Designing an antibody Fv against amicyanin-alpha

Amicyanin-alpha from Methylorubrum extorquens is a small copper protein that transfers electrons. The site considered here combines loops rich in proline and other nonpolar residues with neighboring strands that carry several lysines.

Target sequence: AGALEAVQEAPAGSTEVKIAKMKFQTPEVRIKAGSAVTWTNTEALPHNVHFKSGPGVEKDVEGPMLRSNQTYSVKFNAPGTYDYICTPHPFMKGKVVVE

Starting Fv: VH: QVQLVQSGAEVKKPGSSVKVSCKASGGTSSTRPIHWVRQAPGQGLEWMGIINLKYGDAYYNQRFKGRVTITADESTSTAYMELSSLRSEDTAVYYCARALLSGSLTDYIDVWGQGTLVTVSS VL: DIVMTQTPLSLSVTPGQPASISCRSSQSLLDFFGYSDLHWYLQKPGQSPQLLIYEESKRASGVPDRFSGSGSGTDFTLKISRVEAEDVGVYYCMQFLEVPVTFGQGTKLEIK

This is the structural model for those sequences.
């Protein structure tokens, strides 16, 4: 499997990051390799998770646009720091630190 | 080489509305957000809101919510700002401005339109 | 909302002398990638604002090297090593760490 891997359903025990008020509400998360993060858009404005750097991120890894209450789950298999933004709102920043 | 060209000055009566246009030219990507900022005579800069031309979603400064509508037409690379229920204190120069993203992923304004004077008087 | 406070609000400078303008934010402007989201603009008389410095210390294209920026998360300084007549105008700091975007009150620079 690659360094980061989109999965259809939130794995049990995944770390949740809510998107609200034009922010990633938990902008820095720290997880162990093999664990997952699940983003949930809780507002009407469209948002996504667009990885800009990290292991396995050669260019961009652009997640799907999330409507209200939609989710995006990613399993992180390789240790490192994964930086991301929201594509339409690039001032919105976050990171996943994988140990 | 990027230019933002705004519609011309307007004189309005209290209680009316005004719609200012802002067209990007010079090969500007339609995916860049456009800000709206106003400046009353002798005063500082006041941020009104932002729109992404590609997605059409707008976000407003709370102090203007309910009176400001920001829209976009991606096919013409044009953003619009409409301010309703005008009062004399809305007399200002209204600017549009384009955001640019640095290599460090820092978001900033790099180009401003020429400004549109809106005068509200009886 | 992040409050941006500039000092001084006005200064009068003899040509050839240095000038320094301070900007303080009500919270750190350091983003999660480690960069300051603080920018400086000059509005010359009768003109639109123009970018001078982005990301705390990076000069915009065409801006002379007599302009420099520095800072420490909440305290930022714009320096002009030798003021020239063309530097007259109002200087604004701006944060875009988050919305709403906010500006300092402005610092008017005049020539003595």
């Amino acid at each position: 499997a690659g360094a980061l891997e989109a999965v259809q359903e939130a794995p049990a025990g995944s770390t949740e990051v809510k998107i609200a008020k034009m922010k990633f509400q938990t902008p820095e998360v720290r997880i162990k390799a093999g664990s997952a993060v699940t983003w949930t858009n809780t507002e009407a404005l469209p948002h996504n998770v667009h990885f800009k750097s990290g292991p396995g991120v050669e260019k961009d890894v652009e997640g799907p646009m999330l409507r209200s209450n939609q989710t995006y789950s990613v399993k992180f298999n390789a240790p490192g720091t994964y930086d991301y933004i929201c594509t339409p709102h690039p001032f919105m920043k976050g990171k996943v630190v994988v140990e | 080489q990027v230019q933002l060209v705004q519609s011309g000055a307007e004189v309005k009566k209290p209680g009316s509305s005004v719609k200012v246009s802002c067209k990007a030219s010079g090969g500007t990507s339609s995916t860049r957000p456009i800000h709206w900022v106003r400046q009353a005579p002798g005063q500082g800069l006041e941020w009104m809101g932002i729109i992404n031309l590609k997605y059409g979603d707008a976000y407003y400064n709370q102090r203007f919510k309910g009176r400001v509508t920001i829209t976009a037409d991606e096919s013409t690379s044009t953003a619009y700002m409409e301010l309703s229920s005008l009062r004399s204190e809305d007399t200002a120069v209204y600017y549009c401005a384009r955001a640019l993203l640095s290599g460090s992923l820092t978001d900033y304004i790099d180009v401003w339109g020429q400004g549109t004077l809106v005068t509200v008087s009886s | 909302d992040i409050v941006m406070t500039q000092t001084p609000l006005s200064l009068s400078v003899t040509p050839g002398q240095p000038a320094s303008i301070s900007c303080r934010s009500s919270q750190s402007l350091l983003d999660f990638f480690g960069y300051s989201d603080l920018h400086w603009y000059l509005q010359k008389p009768g003109q639109s604002p123009q970018l001078l410095i982005y990301e705390e210390s990076k000069r915009a294209s065409g801006v002379p090297d007599r302009f420099s920026g520095s800072g420490s998360g909440t305290d930022f300084t714009l320096k002009i090593s030798r003021v020239e007549a063309e530097d007259v105008g109002v200087y604004y700091c701006m944060q875009f760490l988050e919305v709403p975007v906010t500006f300092g009150q402005g610092t008017k620079l005049e020539i003595k």

Numbering runs sequentially along each chain and follows no antibody scheme. Binder residues are marked heavy-chain or light-chain, and all others belong to the target. The structures and binding effects below are computed estimates, and only experiments could confirm them. Each mutant is made from, and compared with, the best design so far, called the incumbent.

Q: Heavy-chain D57, in CDR-H2, lies against P46 and hydrogen-bonds to H89, while heavy-chain D107, in CDR-H3, only grazes P90 and F91. What does heavy-chain D57S+D107V do?

A: Predicted stability is about the same, so the starting design remains the incumbent. Serine keeps both contacts, and valine settles against P90 and F91. Light-chain D37 gains a salt bridge to K93, but the added contacts bring no clear benefit.

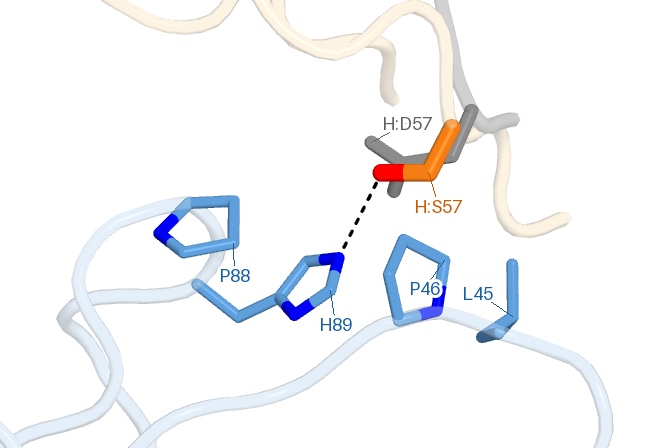
Heavy-chain D57S beside L45, P46, P88 and H89, with the old side chain gray, the new one orange and target residues blue. Each close-up shows one of several predicted models, with close polar atoms joined by dashes; a bond that most other predictions lack is treated as absent in the text.

Q: Heavy-chain P33, in CDR-H1, just brushes P88, and heavy-chain T106, in CDR-H3, hardly reaches K93. How does heavy-chain P33L+T106V fare?

A: The pair is predicted to stabilize the complex, and both swaps are carried forward. Leucine rests on F91, valine stays at the fringe of K93, and heavy-chain D107 gains a hydrogen bond to the F91 backbone. A longer nonpolar side chain reaching an aromatic ring is a plausible benefit, though this mutant cannot separate the swaps.

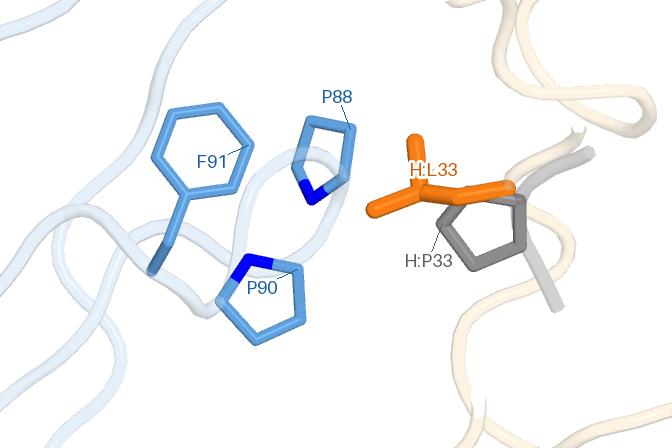
Heavy-chain P33L with target P88, P90 and F91.

Q: Light-chain Y35, in CDR-L1, has no lasting contact with the target. What follows from light-chain Y35N?

A: The predicted effect is neutral, and the incumbent stays. Asparagine makes no steady contact either, which probably explains the tolerance. New contacts elsewhere, including a hydrogen bond from heavy-chain R32 to the T87 backbone, make no evident difference.

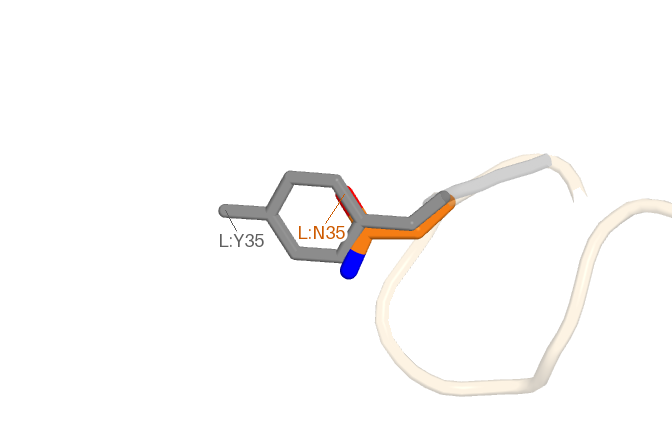
Light-chain Y35N, with no target residue near enough to draw.

Q: Heavy-chain D57 touches P46 and hydrogen-bonds to H89, and heavy-chain V106 skims K93. What happens with heavy-chain D57T+V106T?

A: This mutant is predicted to destabilize the complex and is dropped. Heavy-chain T57 keeps the old contacts and also leans on H89, while heavy-chain T106 remains marginal. Light-chain E98 loses its packing against K23, but light-chain D37 gains the K93 salt bridge, so the contacts offer no clear explanation.

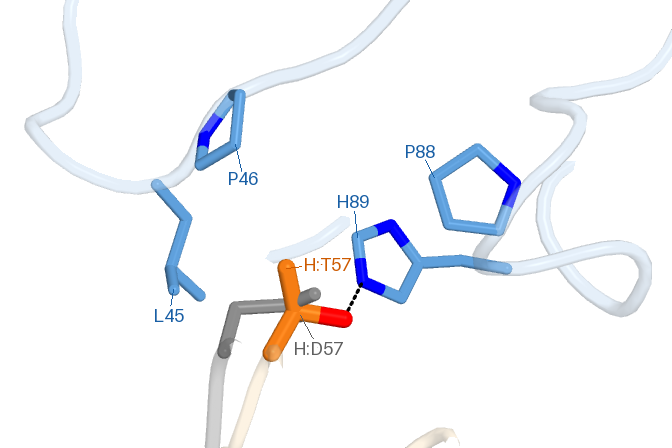
Heavy-chain D57T among target L45, P46, P88 and H89.

Q: Heavy-chain Y55, in CDR-H2, sits against M65 and P88. What comes of removing its hydroxyl with Y55F?

A: The predicted effect is probably negative, so tyrosine stays. Phenylalanine touches the same residues, leaving the difference unexplained. The hydroxyl may suit a partly exposed position better than a bare ring does.

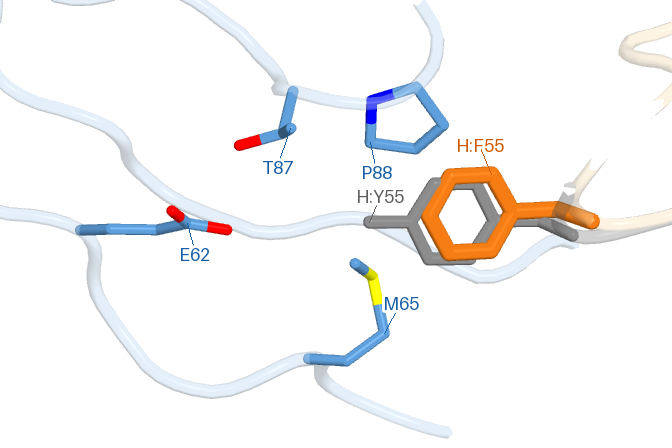
Heavy-chain Y55F with target E62, M65, T87 and P88.

Q: Heavy-chain T31, in CDR-H1, makes no consistent target contact in the incumbent. What does T31V do?

A: It is predicted to destabilize the complex and is not kept. Valine finds no steady partner, and heavy-chain L33 loses its contact with F91. Replacing a hydroxyl with a methyl group may shift the loop and so displace a neighbor that does meet the target.

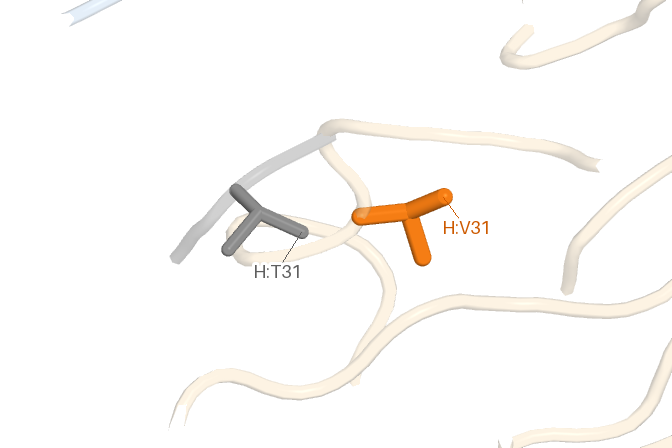
Heavy-chain T31V, with the old binder overlaid on the new pose and no target residue close enough to draw.

Q: Heavy-chain S30, in CDR-H1, has no regular target partner, while heavy-chain D57 meets P46 and H89. How does heavy-chain S30N+D57T compare?

A: Predicted stability hardly moves, and the incumbent is retained. Asparagine stays off the target, and threonine preserves the P46 contact and the H89 hydrogen bond. Since heavy-chain D57T is tolerated here, heavy-chain V106T may have contributed to the earlier setback, although neither swap is tested alone.

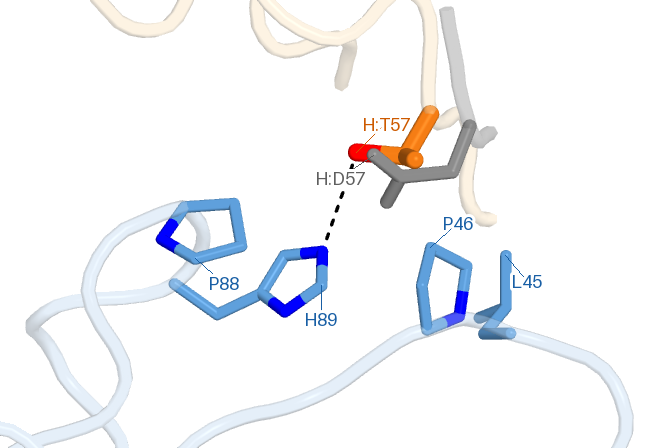
Heavy-chain D57T next to target L45, P46, P88 and H89.

Q: Heavy-chain D107 hydrogen-bonds to the F91 backbone, and light-chain V99, in CDR-L3, lies against M22 and F91. What is the effect of heavy-chain D107M + light-chain V99W?

A: The predicted effect is negative, and neither swap is kept. Methionine contacts P90 and F91 without the hydrogen bond, and tryptophan keeps F91 but loses M22. Heavy-chain D57 also parts from P46 and H89, and heavy-chain Y55 from M65. Extra bulk around F91 may push CDR-H2 out of position.

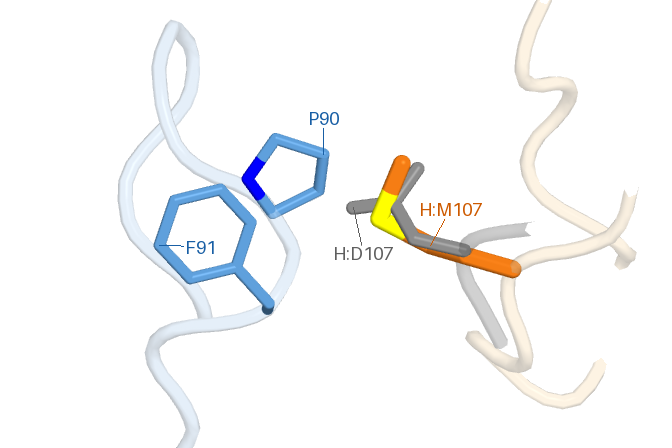
Heavy-chain D107M with target P90 and F91.

Q: Light-chain F32, in CDR-L1, rests on P27 and makes a backbone hydrogen bond to K95. What does F32M do?

A: The swap is predicted to stabilize the complex, and this mutant becomes the incumbent. Methionine keeps both interactions and adds packing against E28, K93 and K95, while light-chain D37 forms a salt bridge with K93. An aliphatic side chain probably fits along the carbon stems of these charged residues more easily than a broad, rigid ring.

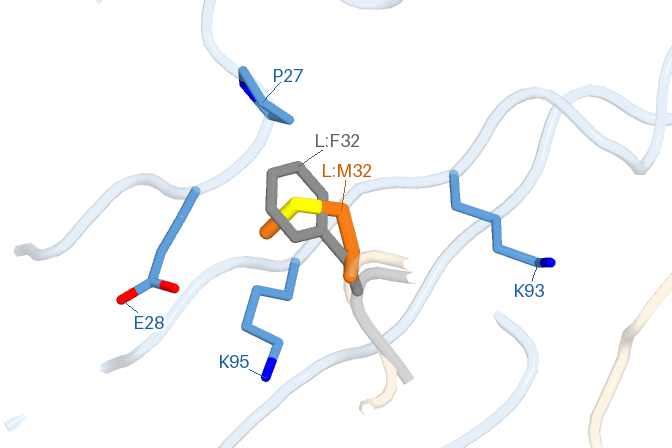
Light-chain F32M with target P27, E28, K93 and K95.

Q: Heavy-chain Y59, in CDR-H2, contacts M22, and heavy-chain D107 now both touches F91 and hydrogen-bonds to its backbone. What about heavy-chain Y59Q+D107F?

A: The predicted effect is strongly negative, so the incumbent stands. Glutamine still reaches M22, but phenylalanine meets only P90, giving up both links to F91. Heavy-chain T31, L33 and N52 lose packing against P90, F91 and P88, respectively. The new ring may crowd this target loop, though losing the tyrosine ring beside M22 could also be costly.

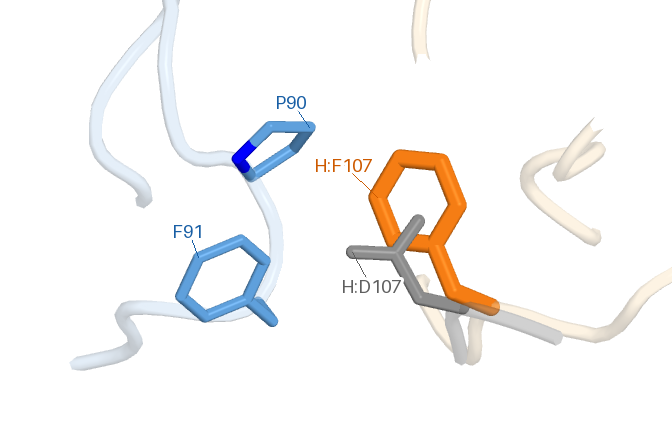
Heavy-chain D107F beside target P90 and F91.

Q: Heavy-chain D107 engages F91, while light-chain M32 touches P27, E28, K93 and K95 and has a backbone hydrogen bond to K95. How does heavy-chain D107T + light-chain M32V fare?

A: The pair is predicted to stabilize the complex slightly, and both swaps enter the incumbent. Threonine only skims P90 and F91, and valine keeps methionine's packing partners and adds G94. The hydrogen bonds to F91 and K95 both disappear. A closer fit on the strand, or the removal of a charge beside a nonpolar loop, may compensate.

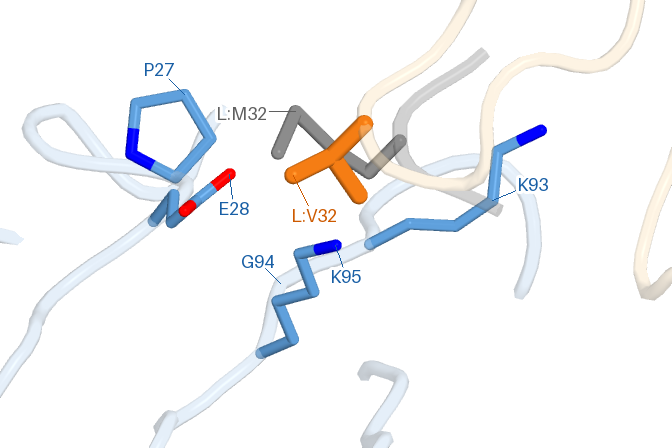
Light-chain M32V with target P27, E28, K93, G94 and K95.

Q: Heavy-chain R32, in CDR-H1, has no persistent contact with the target. What does R32N change?

A: Very little changes in the prediction, and arginine stays. Asparagine also lacks a target partner, and the other contacts hold, suggesting that this positive charge matters little to the interface.

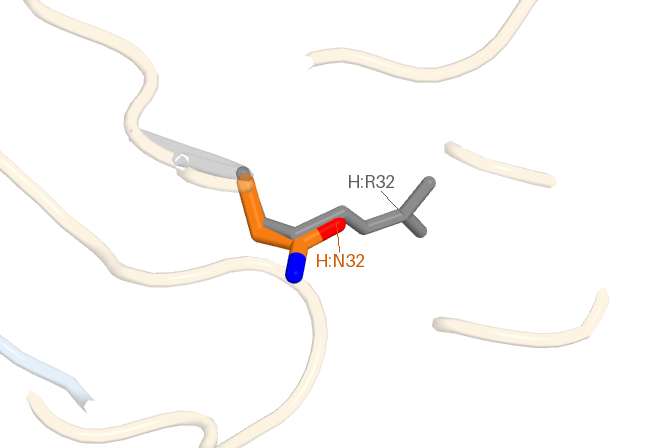
Heavy-chain R32N, with no target residue within drawing distance.

Q: Heavy-chain A58, in CDR-H2, makes only glancing contact with L45. What happens with A58F?

A: The predicted effect is neutral, so the swap is not adopted. The ring engages L45 no more than alanine does, perhaps because it points away from the target. Heavy-chain T31 and L33 lose contact with P90 and F91, respectively, at no apparent cost, so such losses do not always decide an outcome.

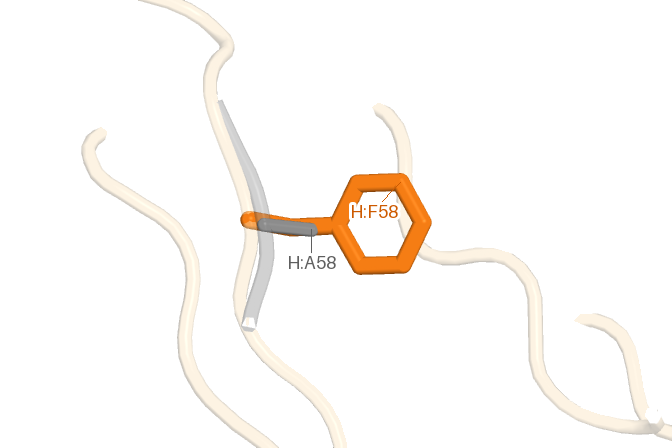
Heavy-chain A58F, with no target residue close enough to show.

Q: Heavy-chain V106 grazes K93, and heavy-chain T107 lightly brushes P90 and F91. What results from exchanging them through heavy-chain V106T+T107V?

A: Predicted stability is essentially unchanged, and the incumbent remains. The new valine packs against P90 and F91, while threonine stays peripheral to K93. Heavy-chain L101 loses P90, and heavy-chain D57 regains P46 but loses its H89 hydrogen bond. Gains and losses may cancel, and heavy-chain V106T evidently does not always accompany a setback.

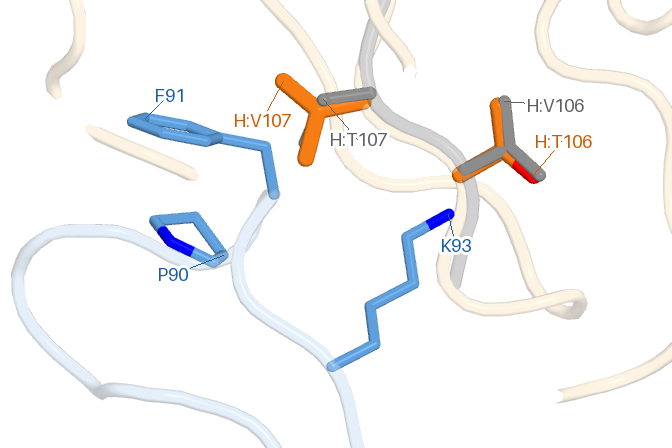
Heavy-chain V106T+T107V with target P90, F91 and K93.

Q: Heavy-chain L101, in CDR-H3, sits on P90, and light-chain V32 touches P27, E28, K93, G94 and K95. What does heavy-chain L101Y + light-chain V32F do?

A: Together they are predicted to destabilize the complex, and both are discarded. Tyrosine keeps P90 and adds I85. Phenylalanine restores the backbone hydrogen bond to K95 but packs only against P27, and the salt bridge from light-chain D37 to K93 disappears. This fits the earlier sign that a ring suits light-chain position 32 less well, though tyrosine may share the blame.

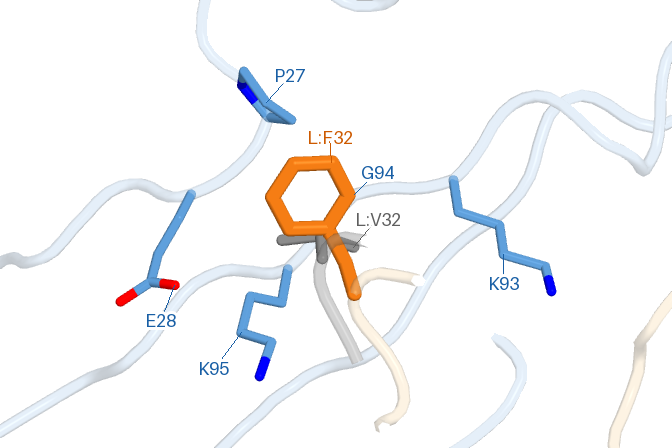
Light-chain V32F beside target P27, E28, K93, G94 and K95.

Q: Heavy-chain N52, in CDR-H2, touches P88 and hydrogen-bonds to its backbone, while light-chain D37, in CDR-L1, pairs with K93. How does heavy-chain N52H + light-chain D37W compare?

A: The predicted effect is slightly negative, and the incumbent holds. Histidine scarcely reaches P88, and tryptophan trades the salt bridge for contact with F91. New packing, including heavy-chain I50 against M22, may partly offset the lost polar interactions.

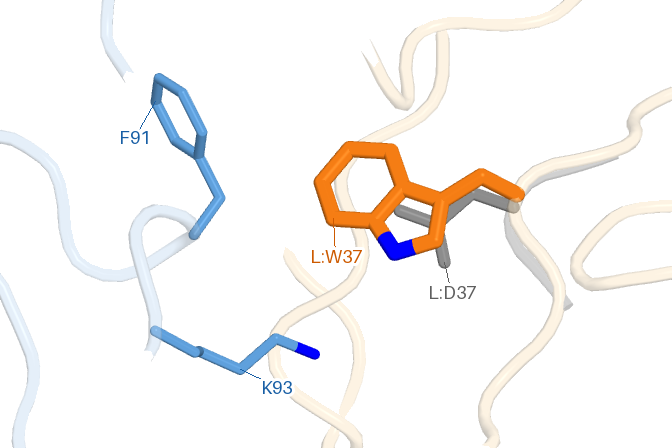
Light-chain D37W with target F91 and K93, the old binder overlaid on the new pose.

The best design overall carries heavy-chain P33L+T106V+D107T and light-chain F32V, the latter reached by way of methionine. Its complex is predicted to be far more stable than the starting one, and its interface is modelled with confidence.

Final Fv: VH: QVQLVQSGAEVKKPGSSVKVSCKASGGTSSTRLIHWVRQAPGQGLEWMGIINLKYGDAYYNQRFKGRVTITADESTSTAYMELSSLRSEDTAVYYCARALLSGSLVTYIDVWGQGTLVTVSS VL: DIVMTQTPLSLSVTPGQPASISCRSSQSLLDVFGYSDLHWYLQKPGQSPQLLIYEESKRASGVPDRFSGSGSGTDFTLKISRVEAEDVGVYYCMQFLEVPVTFGQGTKLEIK

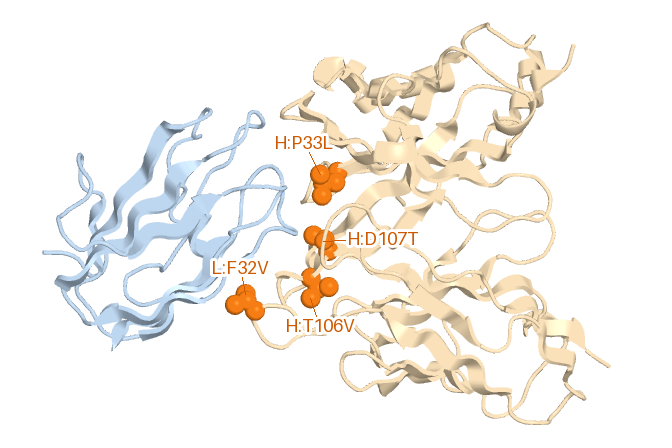
The whole final complex, with the target pale blue, the binder pale orange and side chains that differ from the start as orange spheres.

The predictions favor nonpolar cover over P90 and F91, supplied by heavy-chain L33 and L101 and light-chain F96 and V99. Nearby, they favor keeping heavy-chain T31, heavy-chain Y59 against M22 and probably heavy-chain Y55 against M65 and P88. Small polar side chains supply hydrogen bonds: heavy-chain N52 to the P88 backbone, and aspartate, serine or threonine at heavy-chain position 57 to H89.

Along the strand from K93 to K95, the predictions favor methionine or valine over phenylalanine at light-chain position 32. Light-chain F33 and heavy-chain L105 also meet this strand, though neither is varied. Acidic side chains complement the lysines, with light-chain D31 and D37 at K93 and light-chain E98 at K23.

The main thing to avoid appears to be added bulk around P90 and F91. Heavy-chain position 107 accommodates aspartate, threonine or valine, whereas mutants with methionine or phenylalanine there, or tryptophan at light-chain position 37 or 99, are all predicted to be less stable. Each of those bulky swaps comes paired with another, so the preference for compact side chains is an inference from the pattern as a whole.